A nanobody against mitochondrial rRNA methyltransferase 2

The target is mitochondrial rRNA methyltransferase 2 from the crustacean group Pleocyemata, and the sequence used may represent a single domain.

Target sequence: MNADEAAQYNLLNHFPCAKKMRSSFWIISKTCHFCTSSVTNKVIPKKLKARSRSSQDWLTRQLNDPYVKLAKYEQFRARSAFKLQEIDERHKILKPGQVVVECGAAPGAWTQVAVSGVNSLPKDTNRSQGVVIAVDILSIHPLPGAVTLGGKDFTLSETQQEILNVLKGRKVNLVLSDMAPNATGTKELDHENIIALAYSALRFAIQHSDLQSTFLCKIWSGFRDRQLITDMEKFYRSVKVVKPPSSRCDSSEIFLLGKKFCGLGTK

Starting nanobody (VHH, 115 residues): QLQLVESGGGLVQAGGSMRLSCAASRNFGDAIWGWHRQAPGKQRELVAKILIGLTYYADSVKGRFTISRDNTKNTVYLQMNSLKVEDTAVYYCAANHVYLGQTYWGQGTQVTVSS

Predicted starting complex, target first:
């Protein structure tokens, strides 16, 4: 690390959380056991074609995926809804009344789960009404209970200002990022791009979130994971690596969950 | 559209220093910024890159070169110290739009290190 990088890192170089406490010990215990225990071999037919095997494997999994069938039954826009449901069931990240900003929202499957979880289209007037703002560079079909900002690049300051205008001075309780880059075909660059998107969402979260807020982001696991986790630990009391059951075991997809935001610093 | 403009290249004696600059013509959002170089007859190689404060350097330049970014000026720098003749190359600024996966390139600036 050199001085210029440290200076550019000003916001992320503060350690506002109650020192460097125990949150880092949690990272070690959660992820490895479940990933390794769920690797169960299936008989894989010999490839019939030398190439496109990954495309054929993907299509076969998509057509036969029980979560895809269940998403249709539950009226979800995509099976990814179950990923957020499972994370919320285990970690209780959605509560009525919360202000949620969702990055990478299209087609809106996580948005459906968030709207229900924070009561932003209230069916029960006795529970606190939340707010859901859904942002994606792709278009998002309108969803009752959410403000949708489709066709917007979240990493632009103009987009973030639009989000702030919708917030009307409210602080954020939960930032969700399911953003993924367009694939470049280079695994290293694709990993670095999704990490950069996660950092963009994290920067927004630490600038605009209320104390005790939660941050959840998707990444594709790779060599920069540890650095991102370490940086999140500067701002959140708990940082966990999460792989919900509905995530395919053979994918590199993991989620990073930061809980109990400590604020930016003492001033 | 988006343009990257490099400056700061030129002739320098071995052991000397030089600072390259790359300015974006407008706000680009978050990107992975990099410096690449291409010596005569060689393939273009990555020299350094910066991803929201995280840096990477090629082994041949570690400890001698420093990449940095000035957020207020949409500018990325390459500070090159202890220059060697083998550092002679055309240096290109690159920015990869992290969402679109699209890379933009500058025109290049010549750096010549004389012995």
């Amino acid at each position: 690390m050199n001085a210029d990088e440290a200076a550019q890192y000003n916001l992320l170089n503060h350690f506002p959380c109650a020192k460097k406490m125990r949150s880092s010990f949690w990272i070690i215990s959660k992820t490895c056991h479940f990933c390794t225990s769920s690797v169960t071999n299936k008989v894989i037919p010999k490839k019939l074609k030398a190439r496109s095997r990954s495309s054929q494997d993907w299509l076969t999994r998509q057509l036969n995926d029980p979560y895809v069938k269940l998403a249709k039954y539950e009226q979800f826009r995509a099976r990814s809804a179950f990923k957020l449901q499972e994370i919320d069931e285990r970690h209780k990240i959605l509560k009525p009344g919360q202000v949620v900003v969702e990055c990478g929202a299209a087609p809106g499957a996580w948005t459906q789960v968030a709207v229900s979880g924070v009561n932003s289209l209230p069916k029960d007037t006795n529970r606190s009404q939340g707010v859901v703002i859904a942002v994606d560079i792709l278009s998002i079909h309108p969803l009752p209970g959410a403000v949708t900002l489709g066709g917007k690049d979240f990493t632009l300051s103009e987009t973030q200002q639009e989000i702030l205008n919708v917030l009307k001075g409210r602080k954020v309780n939960l930032v969700l990022s399911d953003m993924a880059p367009n694939a470049t075909g280079t695994k290293e660059l694709d990993h670095e791009n999704i990490i950069a998107l996660a950092y963009s969402a994290l920067r927004f979260a630490i600038q605009h979130s209320d104390l005790q807020s939660t941050f959840l982001c998707k990444i594709w696991s790779g060599f920069r994971d540890r650095q991102l986790i370490t940086d999140m630990e500067k701002f959140y009391r708990s940082v966990k690596v999460v792989k919900p059951p509905s995530s395919r075991c053979d994918s590199s997809e993991i989620f990073l969950l930061g809980k109990k935001f400590c604020g930016l610093g003492t001033k | 559209q988006l343009q990257l403009v490099e400056s700061g290249g030129g002739l320098v004696q071995a052991g000397g220093s030089m600072r390259l600059s790359c300015a974006a013509s407008r706000n680009f959002g978050d990107a992975i910024w990099g410096w690449h170089r291409q010596a005569p007859g060689k393939q273009r190689e990555l020299v350094a890159k910066i991803l929201i404060g995280l840096t990477y350097y090629a082994d041949s330049v570690k400890g001698r070169f420093t990449i940095s970014r000035d957020n207020t000026k949409n500018t990325v720098y390459l500070q090159m110290n202890s220059l060697k003749v083998e550092d002679t190359a055309v240096y290109y600024c690159a920015a990869n739009h992290v969402y679109l996966g699209q890379t933009y390139w500058g025109q290049g600036t010549q750096v010549t290190v004389s012995s």

Residues are numbered sequentially along each chain, not by an antibody scheme. The site centres on a helical stretch of the target where nonpolar Ala196 and Leu197 and aromatic Tyr199 lie among the polar side chains of Glu192, Asn193, Ser200 and Arg203. Around it are loops bearing Ile137, Asp153 to Leu156, and Asn182, along with the helical residues Arg224 and Gln227. All structures and binding effects described here are computed predictions, not measurements. Each trial makes one substitution in the current lead, which at first is the starting nanobody.

1. Tyr99Leu alters a CDR3 residue that rests against target Ile137, Met179 and Leu197 and shares a backbone hydrogen bond with Asn182. The substitution is predicted to improve binding, and the variant becomes the current lead. Leucine keeps the hydrogen bond and the contacts with Ile137 and Leu197, while exchanging Met179 for Asp153. A smaller aliphatic group may fit this mostly nonpolar patch more comfortably than the phenolic ring.

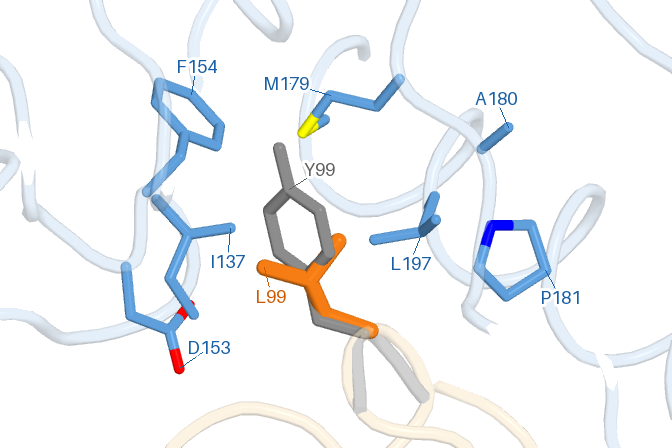
Tyr99Leu, with the old side chain in gray, the new one in orange, and target residues including Ile137, Asp153 and Leu197 in blue. Dashes in these pictures mark polar contacts in a single prediction; the text counts only contacts that most of the models share.

2. Ile52Trp puts an indole in CDR2, where isoleucine touches target Ala196 and Tyr199. Predicted binding is much weaker, so isoleucine stays. The variant cannot be placed reliably on the target, which leaves its contacts unknown. The ring is plausibly too bulky for a position so close to the helix.

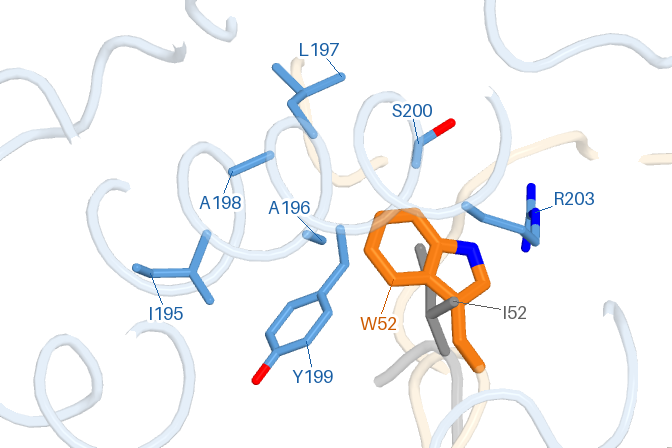
Ile52Trp overlaid on the earlier pose, beside target Ala196, Tyr199 and Ser200.

3. Ile52Asp offers a carboxylate to the same Ala196 and Tyr199 surface of the target. This variant comes out far behind in the prediction and is set aside. No dependable complex emerges, but aspartate would probably lose nonpolar contact and be costly to strip of water.

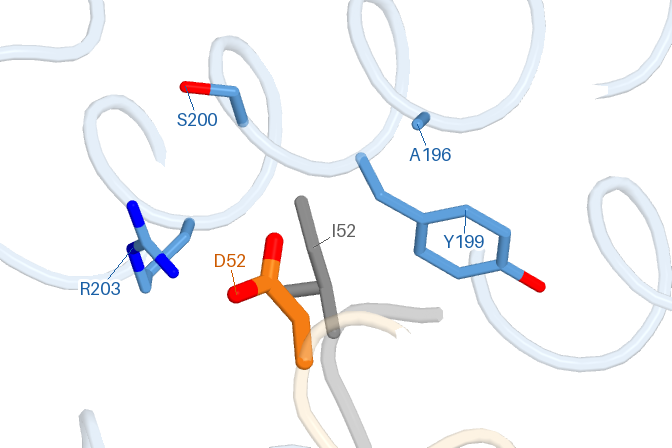
Ile52Asp overlaid on the earlier pose, near target Ala196, Tyr199 and Arg203.

4. Val98Ala trims a CDR3 side chain that sits against target Asn193, Ala196 and Leu197. Predicted affinity decreases sharply, and valine is kept. The binding geometry is uncertain, although removing two methyl groups could leave a gap over the middle of the helix.

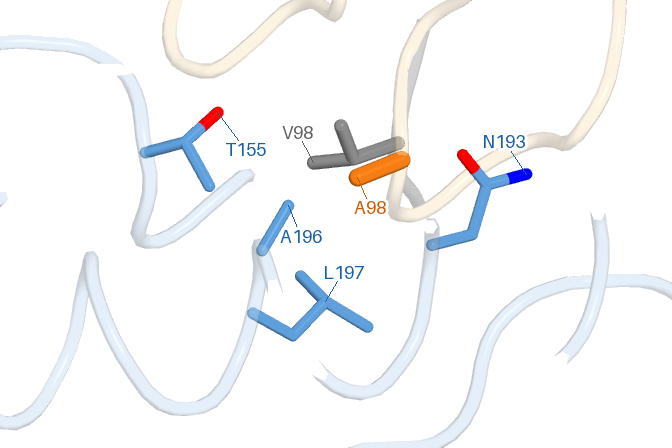
Val98Ala superimposed on the earlier pose, with target Asn193, Ala196 and Leu197.

5. Val98Gln replaces that valine, and its contacts with target Asn193, Ala196 and Leu197, with a longer, polar residue. The variant is predicted to bind far worse than the current lead and is dropped. It has no trustworthy placement. Taken with the alanine result, this suggests that the position needs a compact nonpolar group large enough to fill the space.

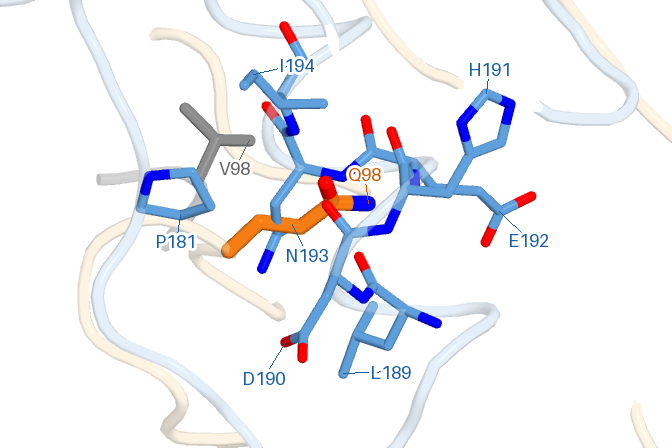
Val98Gln superimposed on the earlier pose, with target Pro181, Leu189 and Asn193.

6. Ile32His changes a CDR1 residue lying against target Glu192 and Asn193. The substitution is predicted to impair binding severely and is not retained. Histidine's contacts cannot be assigned with confidence. Although both target residues are polar, isoleucine may cover their carbon atoms in a way that a flat imidazole cannot.

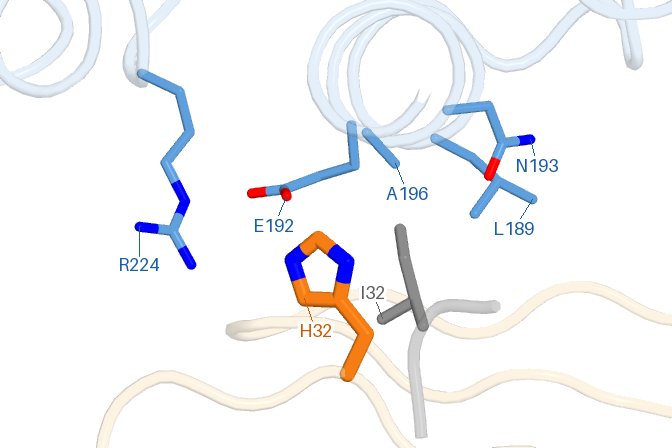
Ile32His near target Glu192, Asn193 and Ala196.

7. Leu100Ala shortens a CDR3 residue whose backbone forms a hydrogen bond to target Asn182. Predicted affinity decreases greatly, so leucine remains. The modelled complex is unreliable, and the earlier contact does not explain the loss, since alanine has the same backbone groups. An effect on loop shape is one possibility.

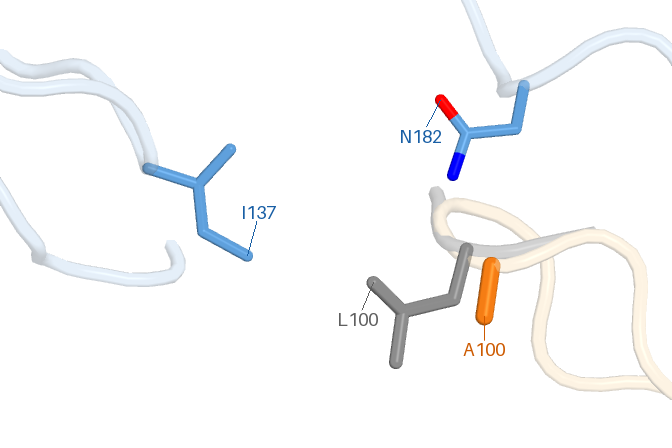
Leu100Ala with target Ile137 and Asn182.

8. Leu54Glu introduces a charge in CDR2, where leucine leans on target Tyr199 and Gln227. In the prediction it comes out well behind, leaving the current lead unchanged. No clear binding mode is found. Glutamate may be a poor partner for the tyrosine ring and could be repelled by nearby target Asp231.

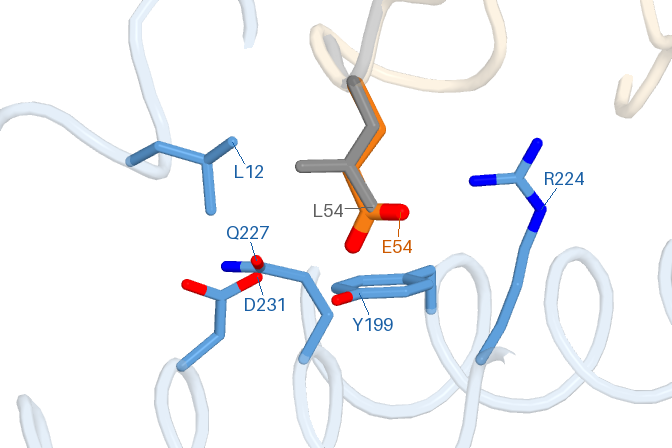
Leu54Glu placed on the earlier pose, among target Tyr199, Gln227 and Asp231.

9. Leu99Ile moves the branch point of the CDR3 leucine that touches target Ile137, Asp153 and Leu197 and bonds through its backbone to Asn182. Predicted binding is far weaker, and leucine is retained. The variant's position on the target is unresolved. Because the two residues are isomers, shape is the likely cause: branching next to the backbone may disturb the packing or the hydrogen bond.

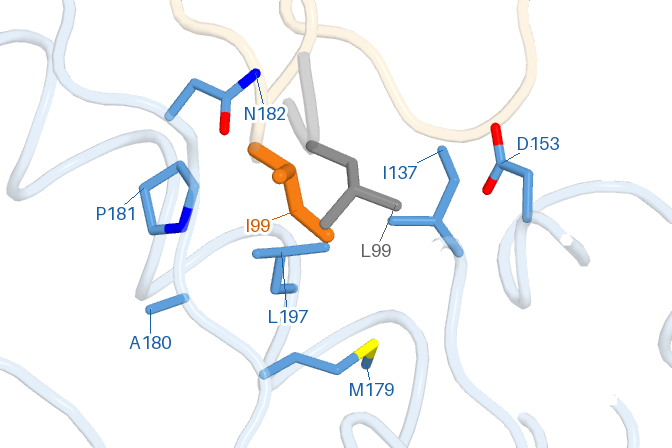
Leu99Ile placed on the earlier pose, among target Ile137, Asn182 and Leu197.

10. Leu51Asn puts an amide in place of a CDR2 side chain that contacts target Glu192 and Ala196. This design is predicted to bind much worse and is discarded. It yields no reliable geometry to inspect. Asparagine resembles leucine in outline, so the penalty may come from burying a polar group against the alanine methyl.

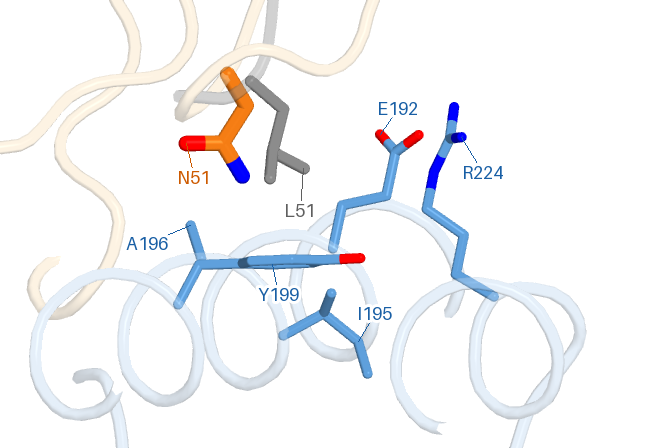
Leu51Asn overlaid on the earlier pose, facing target Glu192, Ile195 and Ala196.

11. Phe28Leu replaces a CDR1 ring that only grazes target Asp153 and Leu156. Predicted affinity increases, and the substitution joins Tyr99Leu in the current lead. Leucine itself makes only glancing contact, with target Thr155 and Leu156. New packing appears nearby, however: binder Asn27 meets target Leu156, binder Asp30 meets target Ser200, and binder Ile32 meets target Ala196. The benefit is probably indirect, with the smaller residue letting CDR1 settle closer.

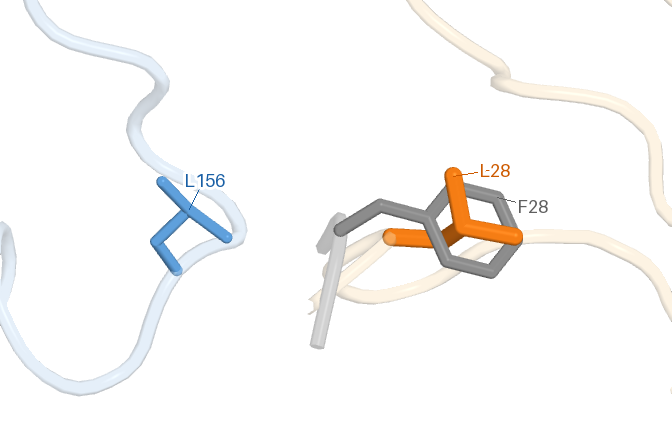
Phe28Leu beside target Leu156.

12. Asp30Ala removes a CDR1 carboxylate that forms a salt bridge with target Arg203 and a hydrogen bond with Ser200. The aspartate also rests against target Ser200 and Thr155, bonding to the latter through its backbone. The change is predicted to impair binding greatly, so aspartate stays. Alanine preserves the Thr155 interactions but loses those with Ser200 and Arg203, and binder Ile32 no longer reaches target Ala196. The carboxylate thus appears to anchor the loop to the helix.

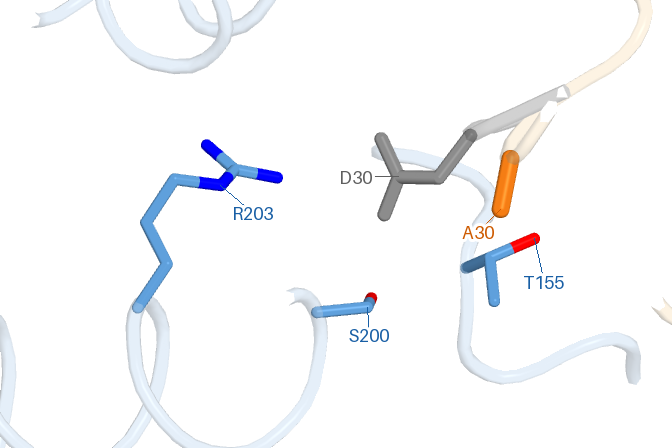
Asp30Ala with target Thr155, Ser200 and Arg203.

13. Lys49Leu neutralizes a CDR2 residue that lies against target Glu192 and forms a salt bridge with it, while sitting near the like charge of target Arg224. The variant comes out far behind in the prediction and is not adopted. Its contacts remain undetermined, but the salt bridge is plausibly worth more than any relief from repulsion.

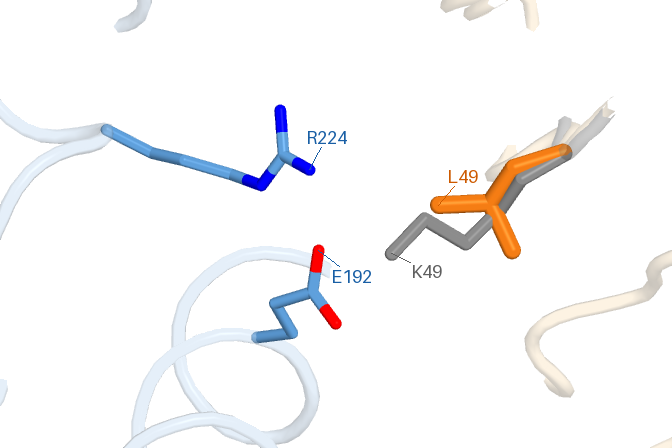
Lys49Leu superimposed on the earlier pose, with target Glu192 and Arg224.

14. Leu54Ile exchanges the CDR2 leucine touching target Tyr199 and Gln227 for its isomer. Predicted binding is essentially unchanged, and the current lead keeps leucine. Isoleucine holds the Tyr199 contact and gives up Gln227. Set beside the glutamate result, this suggests that nonpolar contact with the tyrosine matters more here than exact shape.

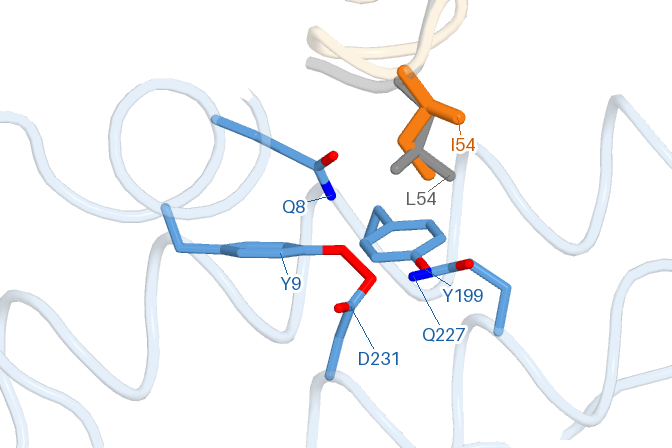
Leu54Ile near target Tyr199, Gln227 and Asp231.

15. Ile52Leu makes the reverse exchange at a CDR2 position that, in the current lead, rests on target Tyr199 and Ser200. Predicted affinity decreases steeply, and isoleucine is kept. Without a dependable model of the complex the reason is tentative, but moving the branch outward may spoil a close fit to the helix.

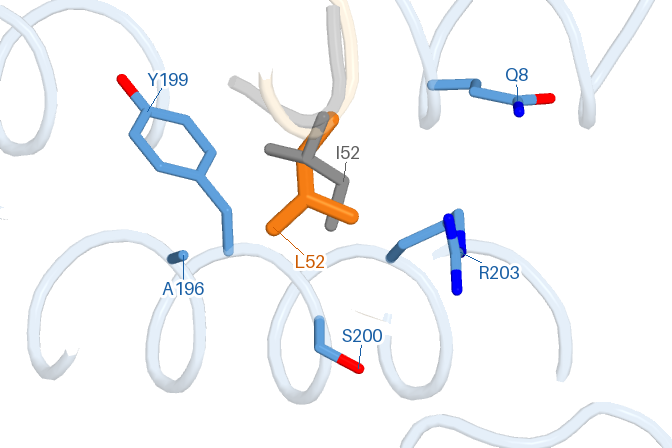
Ile52Leu placed on the earlier pose, beside target Ala196, Tyr199 and Ser200.

16. Ile52Thr presents target Tyr199 and Ser200 with a smaller, polar residue that shares isoleucine's branching at the beta carbon. Predicted binding is much weaker, and the current lead stands. This variant also lacks a credible placement. Across all the replacements at this position, the inference is that isoleucine's size, branching and nonpolar character are needed together.

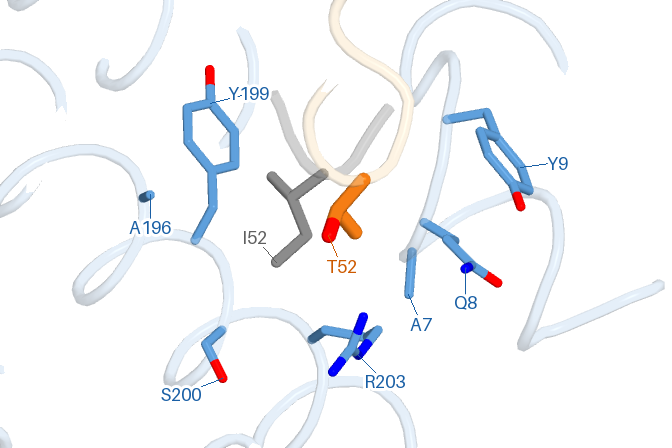
Ile52Thr overlaid on the earlier pose, near target Tyr199, Ser200 and Arg203.

The best design overall is that of trial 11, which carries Phe28Leu and Tyr99Leu. It is predicted to bind far better than the starting nanobody, and its interface is modelled with confidence.

Final sequence: QLQLVESGGGLVQAGGSMRLSCAASRNLGDAIWGWHRQAPGKQRELVAKILIGLTYYADSVKGRFTISRDNTKNTVYLQMNSLKVEDTAVYYCAANHVLLGQTYWGQGTQVTVSS

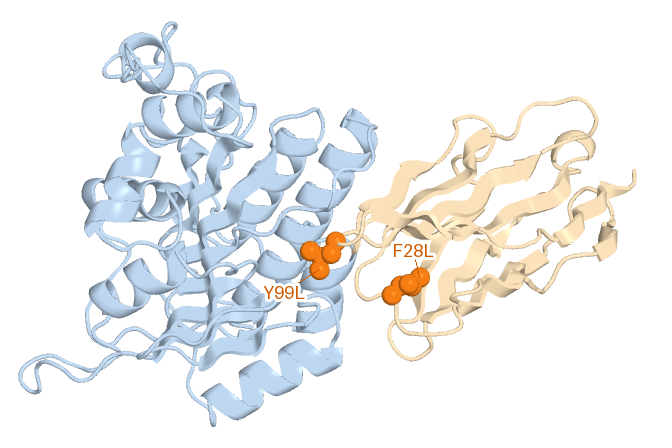
The whole final complex, with the target in pale blue, the binder in pale orange, and the side chains from Phe28Leu and Tyr99Leu as orange spheres.

Against this target, the predictions favor a closely fitted set of medium-sized aliphatic side chains over the helix from Glu192 to Ser200. The binder supplies Ile32, Leu51, Ile52, Val98 and Leu99, with either leucine or isoleucine at position 54. Leucine is also preferred to phenylalanine at binder position 28 and to alanine at 100, perhaps through loop shape. Charged anchors flank this core, with binder Asp30 pairing with target Arg203 and binder Lys49 with target Glu192, while the backbone of binder residues 99 and 100 bonds to target Asn182.

The predictions disfavor neutralizing either anchor, bringing polar or charged groups into the aliphatic contacts, shrinking binder Val98 or enlarging binder Ile52. Even an exchange between leucine and isoleucine, tolerated at binder position 54, carries a large predicted cost at 52 and 99.